Side-chain recognition between a minibinder and a DUF1569 protein

The target was a DUF1569 domain-containing protein from Flavobacteriaceae, with the sequence: MPRDILAKLKEDTPAAWGMMTPQHMLEHLEMSYRIAAGQIQDFEIVTPLEYIEKVRETLWNYQPMPKNYGFPLLPKDKLADLKHENLDTAKKQLLEARKAYLQFFRENPNATTKNAVFGEPSKFEWELLERKHINHHFEQFGLW

The starting binder was a three-helix protein of 64 residues: SEFEELKEWLKKEAKKKKMTPEQVIAAIYYAIVAMFSYSSNLSDKEFAKLFRKFFKEFLEKKFP

Structure prediction before any mutation:
Amino acid sequence: MPRDILAKLKEDTPAAWGMMTPQHMLEHLEMSYRIAAGQIQDFEIVTPLEYIEKVRETLWNYQPMPKNYGFPLLPKDKLADLKHENLDTAKKQLLEARKAYLQFFRENPNATTKNAVFGEPSKFEWELLERKHINHHFEQFGLW
Amino acid sequence: SEFEELKEWLKKEAKKKKMTPEQVIAAIYYAIVAMFSYSSNLSDKEFAKLFRKFFKEFLEKKFP
């Protein structure tokens, strides 16, 4: 994730779909990387055990994340509260979170961490997921 | 717990609607993507309520 691509993102860059602002999107991606790195694990897996194997298989099908699956329009006042002071801080924190994620799996290639949907993805399954995540949200904001 | 009750509710709904595993996965994924657009500071009870809401919305669109 090069700094040059993030430099294109402005506070008023519109989303092509959904209700996220640029900073909401960056903090969402940051949270995903920190979860993958094991820094945020105080949540429960919601997928019943009998479906976990099948859910994990969808990471391997190379399908993009759904854009318009009848997703309800959420009011802006229901978006998550922003954690970071401004967009530039959020960009910096996203880059740091991705660095921590890469370092975590470099040092622990056989580790797993929890995901609310996918159970306990492996290093490679996390890479498939984060690639889908980045592609989805960067397309959402016209970054590529 | 709220999450155990949520999982049991989900399994009952899936069986009631005779959903394939692929359809269940799509519904869970839809609900979670919707939840990511909401506040991450939800209590377990609020989370379960919103999850059920979005899961049902998916069902209404696919199994009217």

The site included a target loop from Glu44 to Pro48, a helix bearing Tyr51, Lys54 and Val55, and a hydrophobic patch at Val117 and Phe118. It extended to several histidines and a long loop running through Phe71 to Ala80. All structures and changes in binding described here were computed rather than measured. Each mutant was made from the best design so far and compared with it.

The first mutant had asparagine in place of Leu10, arginine in place of Pro21 and leucine in place of Ile32. On the target, Leu10 had touched Pro48, Pro21 had met Lys54, and Ile32 had lain against Val46 and Val117. What followed for predicted binding was severe impairment. No reliable binding geometry emerged, and no single replacement could be blamed.

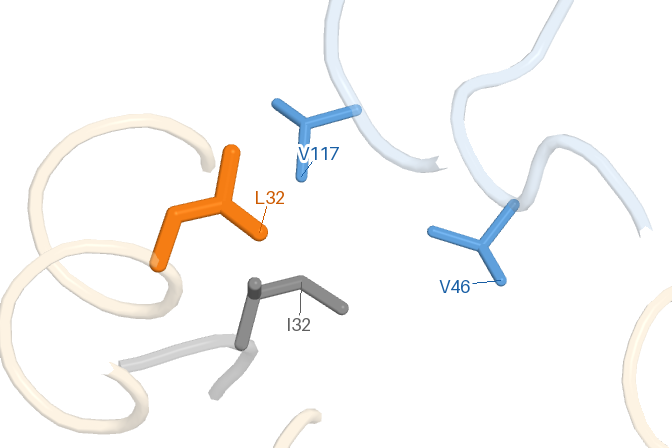
Leucine in place of Ile32 near target Val46 and Val117, with the old side chain gray, the new one orange and target residues blue. These views use one predicted model apiece and draw its polar contacts as dashes; the text counts only contacts that most of the models share.

Phenylalanine went in place of Ser39, a loop residue that had only grazed target Ala80. This boosted predicted binding and was carried forward. Phe39 rested on target Met31, probably burying nonpolar surface beyond a serine's reach. Binder Tyr38 also gained contact with target Leu79, while Ile25 left target Thr58.

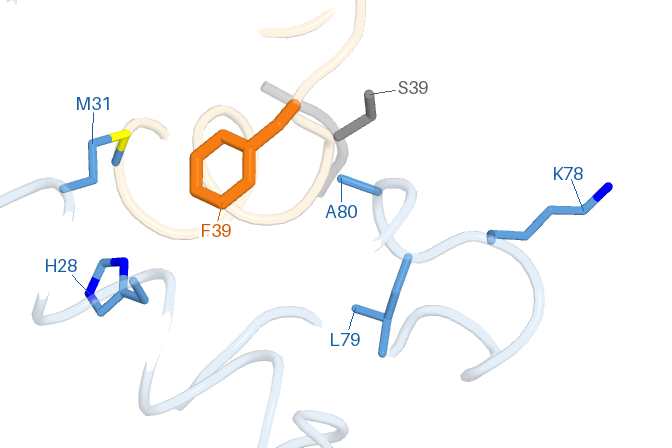
Phenylalanine in place of Ser39, with target His28, Met31, Leu79 and Ala80.

Serine in place of Ile28, which had lain against target Thr47 and Val117, was a strongly affinity-reducing change in the prediction. The binder could not be placed with confidence. A small polar group presumably could not cover the valine as isoleucine had.

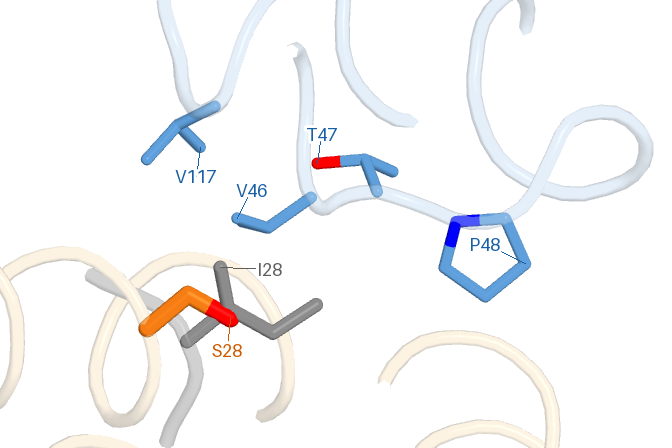
Serine in place of Ile28, with target Thr47 and Val117.

The binder was next given leucine in place of Phe58, a neighbour of target Tyr69. The computed result was impairment, with the complex left uncertain. The ring may have mattered for aromatic contact or for the binder's own packing.

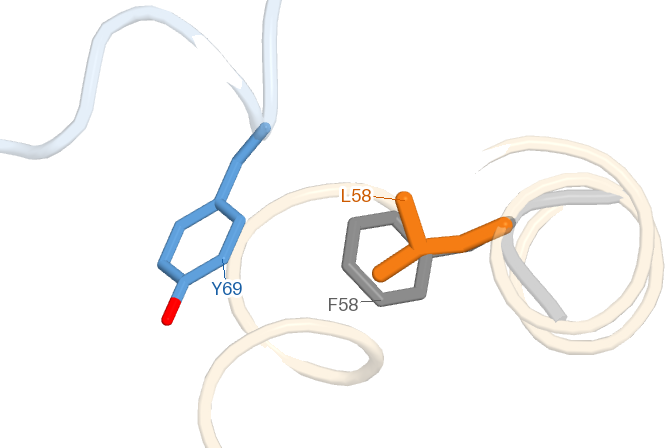
Leucine in place of Phe58, overlaid on the earlier pose beside target Tyr69.

Another mutant combined arginine in place of Lys7, glycine in place of Ala14 and isoleucine in place of Phe36. Lys7 had touched target Val46 and Pro48, Ala14 had brushed Tyr51, and Phe36 had met Met31. Together they reduced predicted binding. Arg7 formed a salt bridge to target Glu44 and a hydrogen bond to the Ile45 backbone, and Ile36 met target Met20 and His28, but Ile32 left target Val46. Glycine may also have loosened the first helix.

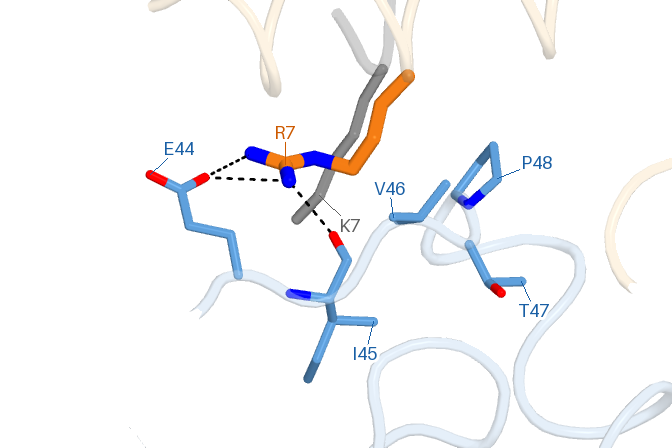
Arginine in place of Lys7, with target Glu44 through Pro48.

Arginine in place of Lys7 was then combined with phenylalanine in place of Ile32 and alanine in place of Asn41. The lysine had touched target Val46 and Pro48, the isoleucine Val46 and Val117, and the asparagine nothing consistently. This was predicted to be strongly affinity-enhancing, and all three were kept. Arg7 again bonded to target Glu44 and Ile45, Phe32 lay on target Val117, and Ala41 reached target Ala80. Binder Phe36 gained target His136, while Ile28 left target Thr47. Polar anchoring and added packing may both have helped, though their shares could not be separated.

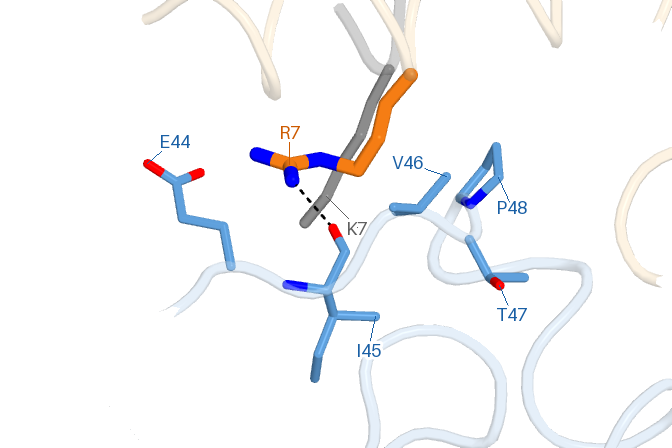
Arginine in place of Lys7, beside target Glu44, Ile45, Val46, Thr47 and Pro48.

Tyrosine was put in place of Phe58, which by now had no lasting contact with the target. A large impairment of predicted binding followed. Tyr58 made no such contact either; Phe32 gained target Ala116, and Phe36 lost target His136. These shifts hardly explained the result, though the hydroxyl may have disturbed the binder's fold.

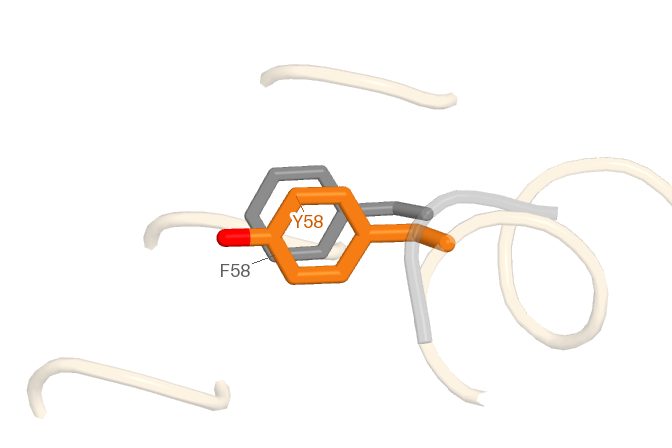
Tyrosine in place of Phe58, with no target residue close enough to draw.

Alanine went in place of Phe36, whose ring had sat among target His28, Met65, His133, His136 and His137. This left predicted binding about as it was, and the mutant was not kept. Ala36 only brushed His28. Elsewhere, Phe32 gained target Ala116, Tyr38 bonded to the target's Leu74 backbone, and Ile28 traded target Val117 for Thr47. Either these adjustments compensated, or the ring contributed less than its contacts suggested.

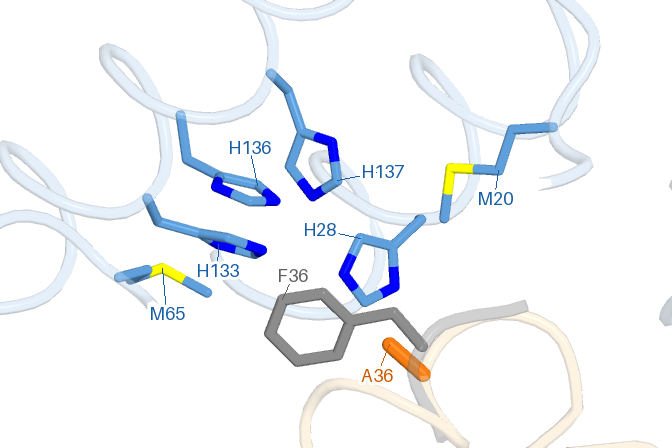
Alanine in place of Phe36, with target His28, Met65, His133, His136 and His137.

The next mutant had methionine in place of Phe36 at that histidine cluster, tyrosine in place of Phe51, which touched target Val46, and valine in place of Lys53, which bonded to the target's Leu73 backbone. It was computed to be sharply affinity-reducing. Met36 kept only part of the ring's contacts, Tyr51 stayed on Val46, and Val53 lost touch with the target. The backbone bond from Ser37 to target Ala80 also disappeared, so lost hydrogen bonds may have contributed.

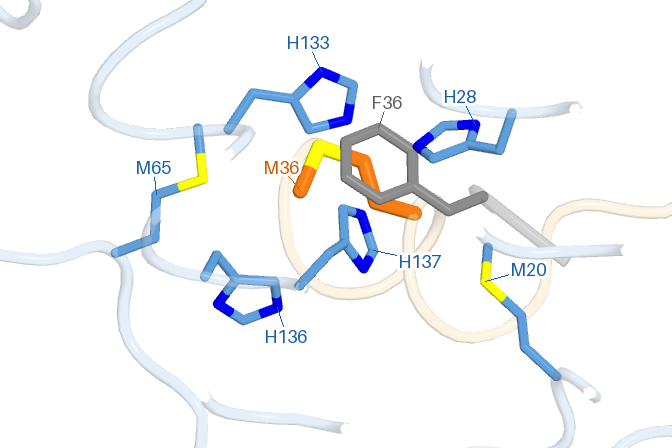
Methionine in place of Phe36, with target His28, Met65 and His133.

The binder's loop received aspartate in place of Ser37, tyrosine in place of Phe39 and serine in place of Ala41. Ser37 had shared a backbone hydrogen bond with target Ala80, while the other two had rested on Met31 and Ala80 respectively. The predicted consequence was severe impairment. None of the new residues held a steady contact, suggesting that the more polar loop suited this surface poorly.

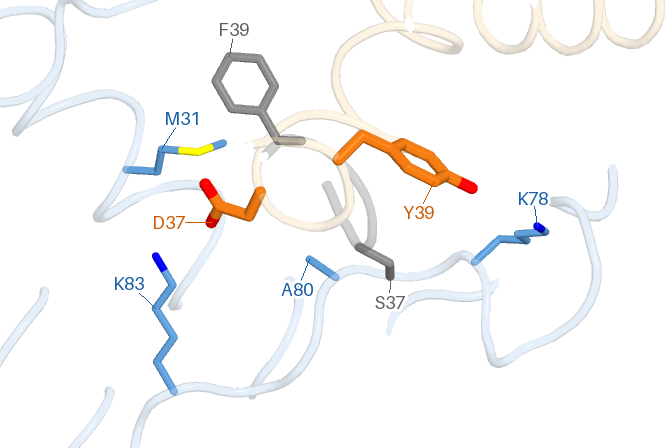
Aspartate and tyrosine in place of Ser37 and Phe39 near target Met31 and Ala80, with the old binder overlaid on the new pose.

Isoleucine in place of Leu6, serine in place of Leu10 and tyrosine in place of Phe36 altered the partners of target Val46, Pro48 and the histidine cluster, respectively. They greatly reduced predicted binding and left no dependable model of the complex. Loss of nonpolar cover over Pro48 was one possible cause.

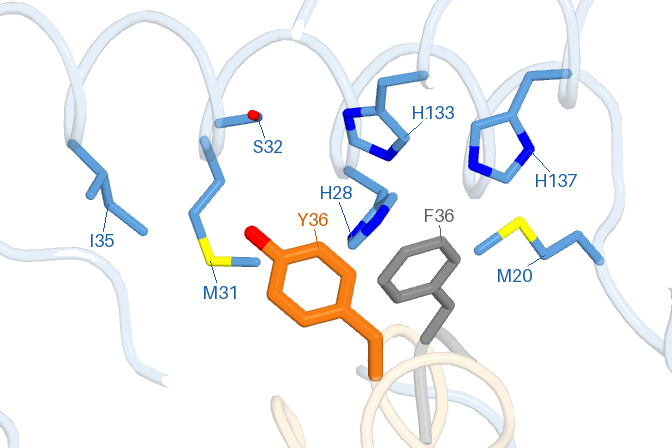
Tyrosine in place of Phe36, overlaid on the earlier pose near target His28, His133 and His137.

Asparagine in place of Val24 and tryptophan in place of Ile25 accompanied leucine in place of Phe36. The valine had touched target Tyr51, the isoleucine Tyr51, Lys54 and Val55, and the phenylalanine Met65 and the histidines. As modelled, this was a strongly affinity-reducing change, with no clear placement of the binder. Added polarity and bulk may have fitted poorly against the target helix.

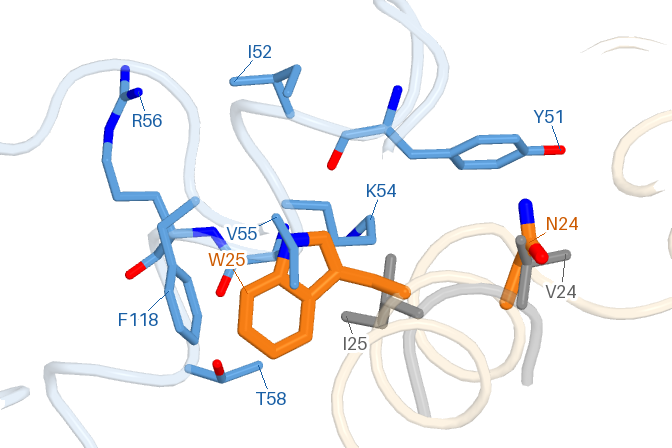
Tryptophan and asparagine in place of Ile25 and Val24, overlaid on the earlier pose near target Tyr51, Lys54 and Val55.

The binder was changed by valine in place of Phe47, which had leaned on target Val46. What followed was a large predicted impairment. Val47 made no steady target contact, Ile25 lost target Tyr51, and Phe39 lost target Met31. Such scattered losses suggested that the ring also braced the binder's helices.

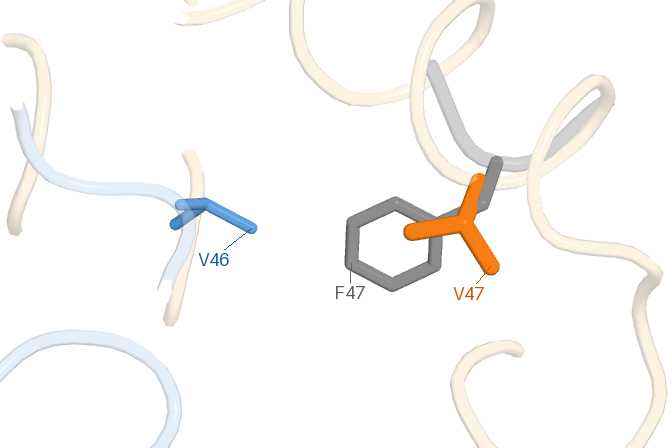
Valine in place of Phe47, with target Val46.

Alanine went in place of Ser40, which had lightly touched target Met31 and Ala80. This cut predicted binding steeply. Ala40 still grazed Met31, and Phe36 lost target His136. The contacts offered little explanation; the hydroxyl may have helped shape the binder's loop.

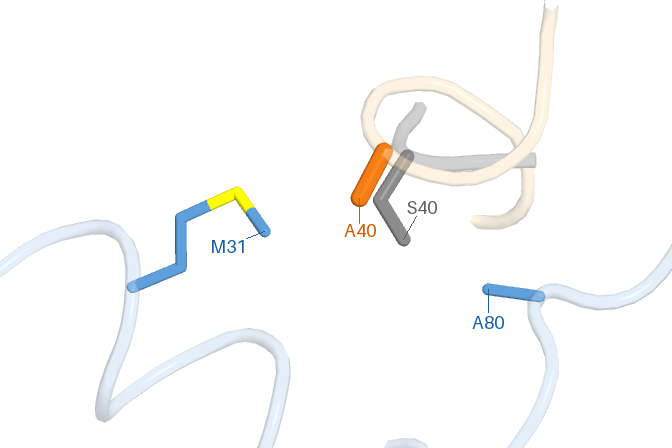
Alanine in place of Ser40, with target Met31 and Ala80.

Glutamate in place of Ser1, a hydrogen-bond partner of target Glu44, was predicted to be a strongly affinity-reducing change. The binder's position became uncertain. Repulsion between the two carboxylates was a plausible reason.

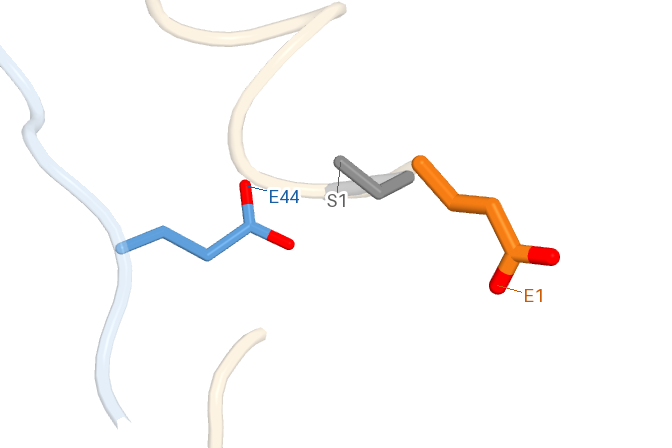
Glutamate in place of Ser1, with target Glu44.

Methionine in place of Leu10 came with alanine in place of Ile25 and aspartate in place of Ser37. The leucine had touched target Pro48, the isoleucine Tyr51, Lys54 and Val55, and the serine the Ala80 backbone. What followed for predicted binding was enhancement, and all three were carried forward. Met10 spanned target Val46 and Pro48, while Ala25 retained Lys54 and Val55. Asp37 lay against target Gly18 and Met19, bonding to the latter's backbone. Binder Ile28, Tyr29 and Ala41 gained target Val55, Thr58 and Leu79 respectively, although Tyr29 left Met65 and Phe39 left Met31. Aspartate had found no partner in the earlier loop mutant, so its value probably depended on its surroundings.

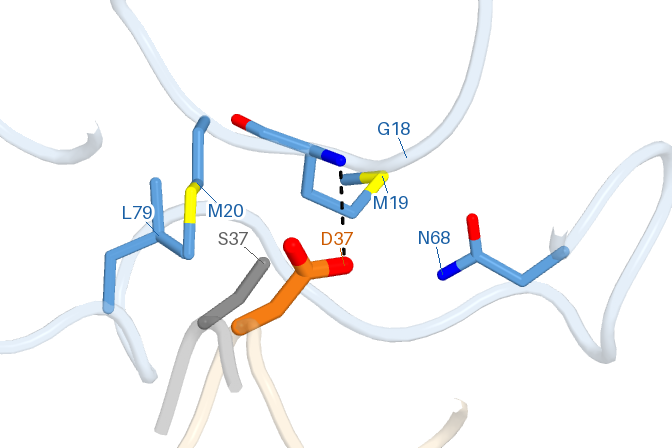
Aspartate in place of Ser37, with target Gly18, Met19 and Met20.

Arginine in place of Lys11, which had lain along target Pro48 and Glu50, left predicted binding essentially unchanged and was not retained. Arg11 kept both contacts and formed a salt bridge with Glu50. The cost of shedding water may have offset that gain, as may a new closeness between binder Asp44 and target Glu44.

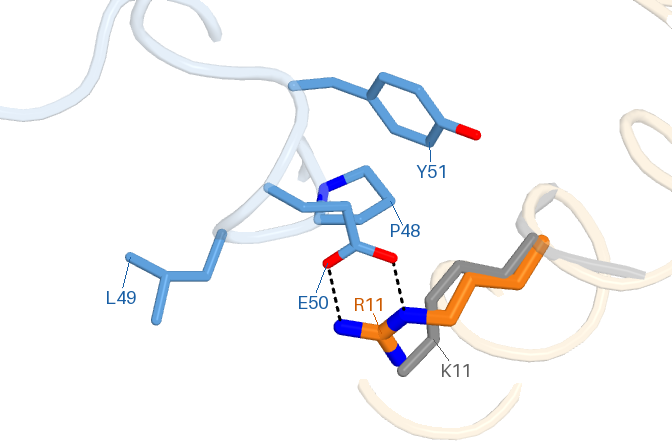
Arginine in place of Lys11, with target Pro48 and Glu50.

Leucine in place of both Phe3 and Phe51 came with tryptophan in place of Phe54. Those rings had touched target Glu44, Val46 and Phe71 respectively. The combination was computed to be affinity-reducing. Leu3 kept its contact and Trp54 added target Pro72, but Leu51 scarcely reached Val46. Binder Ser1, Leu6 and Ile28 lost target Glu44, Val46 and Val117 respectively, suggesting a general loosening there.

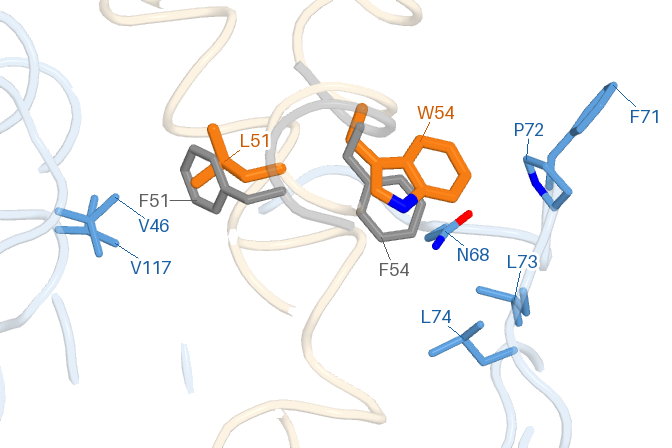
Tryptophan and leucine in place of Phe54 and Phe51, with target Val46, Phe71 and Pro72.

The binder was also given leucine in place of Phe54, the neighbour of target Phe71. There was little net effect on predicted binding, and the mutant was not kept. Leu54 met target Leu73 instead, while Tyr30 lost target Pro66 and Glu57 lost target Phe71. One nonpolar contact apparently stood in for another.

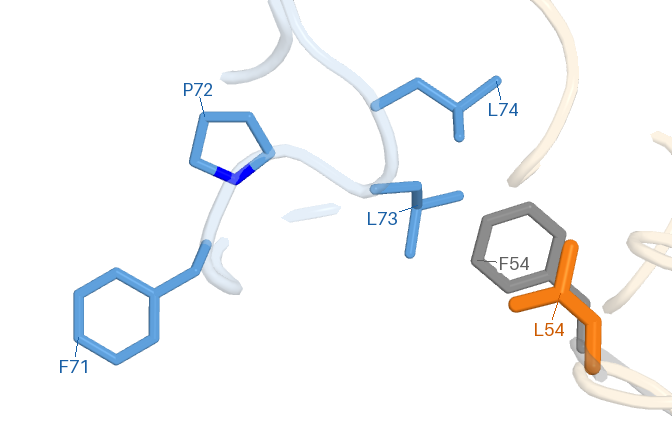
Leucine in place of Phe54, with target Phe71 through Leu74.

The best design overall carried Arg7, Met10, Ala25, Phe32, Asp37, Phe39 and Ala41. It was predicted to bind far better than the start, with a confidently modelled interface. Its sequence was: SEFEELREWMKKEAKKKKMTPEQVAAAIYYAFVAMFDYFSALSDKEFAKLFRKFFKEFLEKKFP

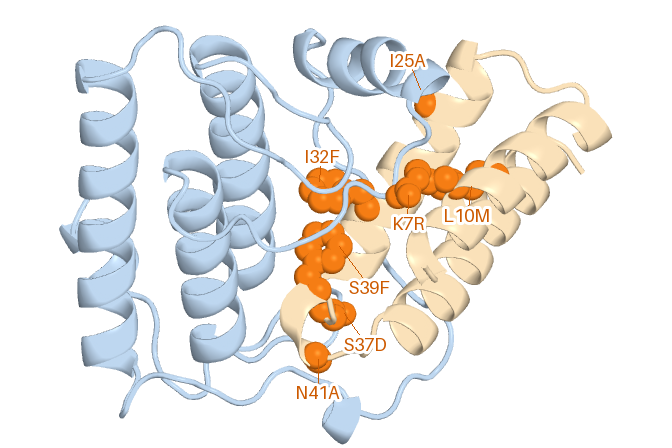
The final complex, with the target pale blue, the binder pale orange and side chains that differ from the start as orange spheres.

Against the target's Glu44 to Pro48 loop, the predictions favored hydrogen-bond donors for the glutamate, Ser1 and Arg7, and nonpolar cover for Val46 and Pro48 from Leu6, Met10 and Phe51. Along the target helix and Val117, they favored a hydrophobic face of Val24, a small Ala25, Ile28 and Phe32. In the binder's loop they favored aromatic Phe39 near target His28 and Met31, serine at 40, Ala41 against target Leu79 and Ala80, and Asp37 at the target's Met19 backbone. Of the retained replacements, only Phe39 was tested alone.

The predictions argued against an acid at binder position 1, a small polar residue at 28, and making positions 37, 39 and 41 more polar together. Polar residues at 10 appeared only in combinations that fared badly. Phe47 and Phe58 were best left alone despite lying outside the final interface, whereas Phe36 tolerated alanine and Phe54 leucine. Contacts alone were thus an incomplete guide to which side chains the modelled complex needed.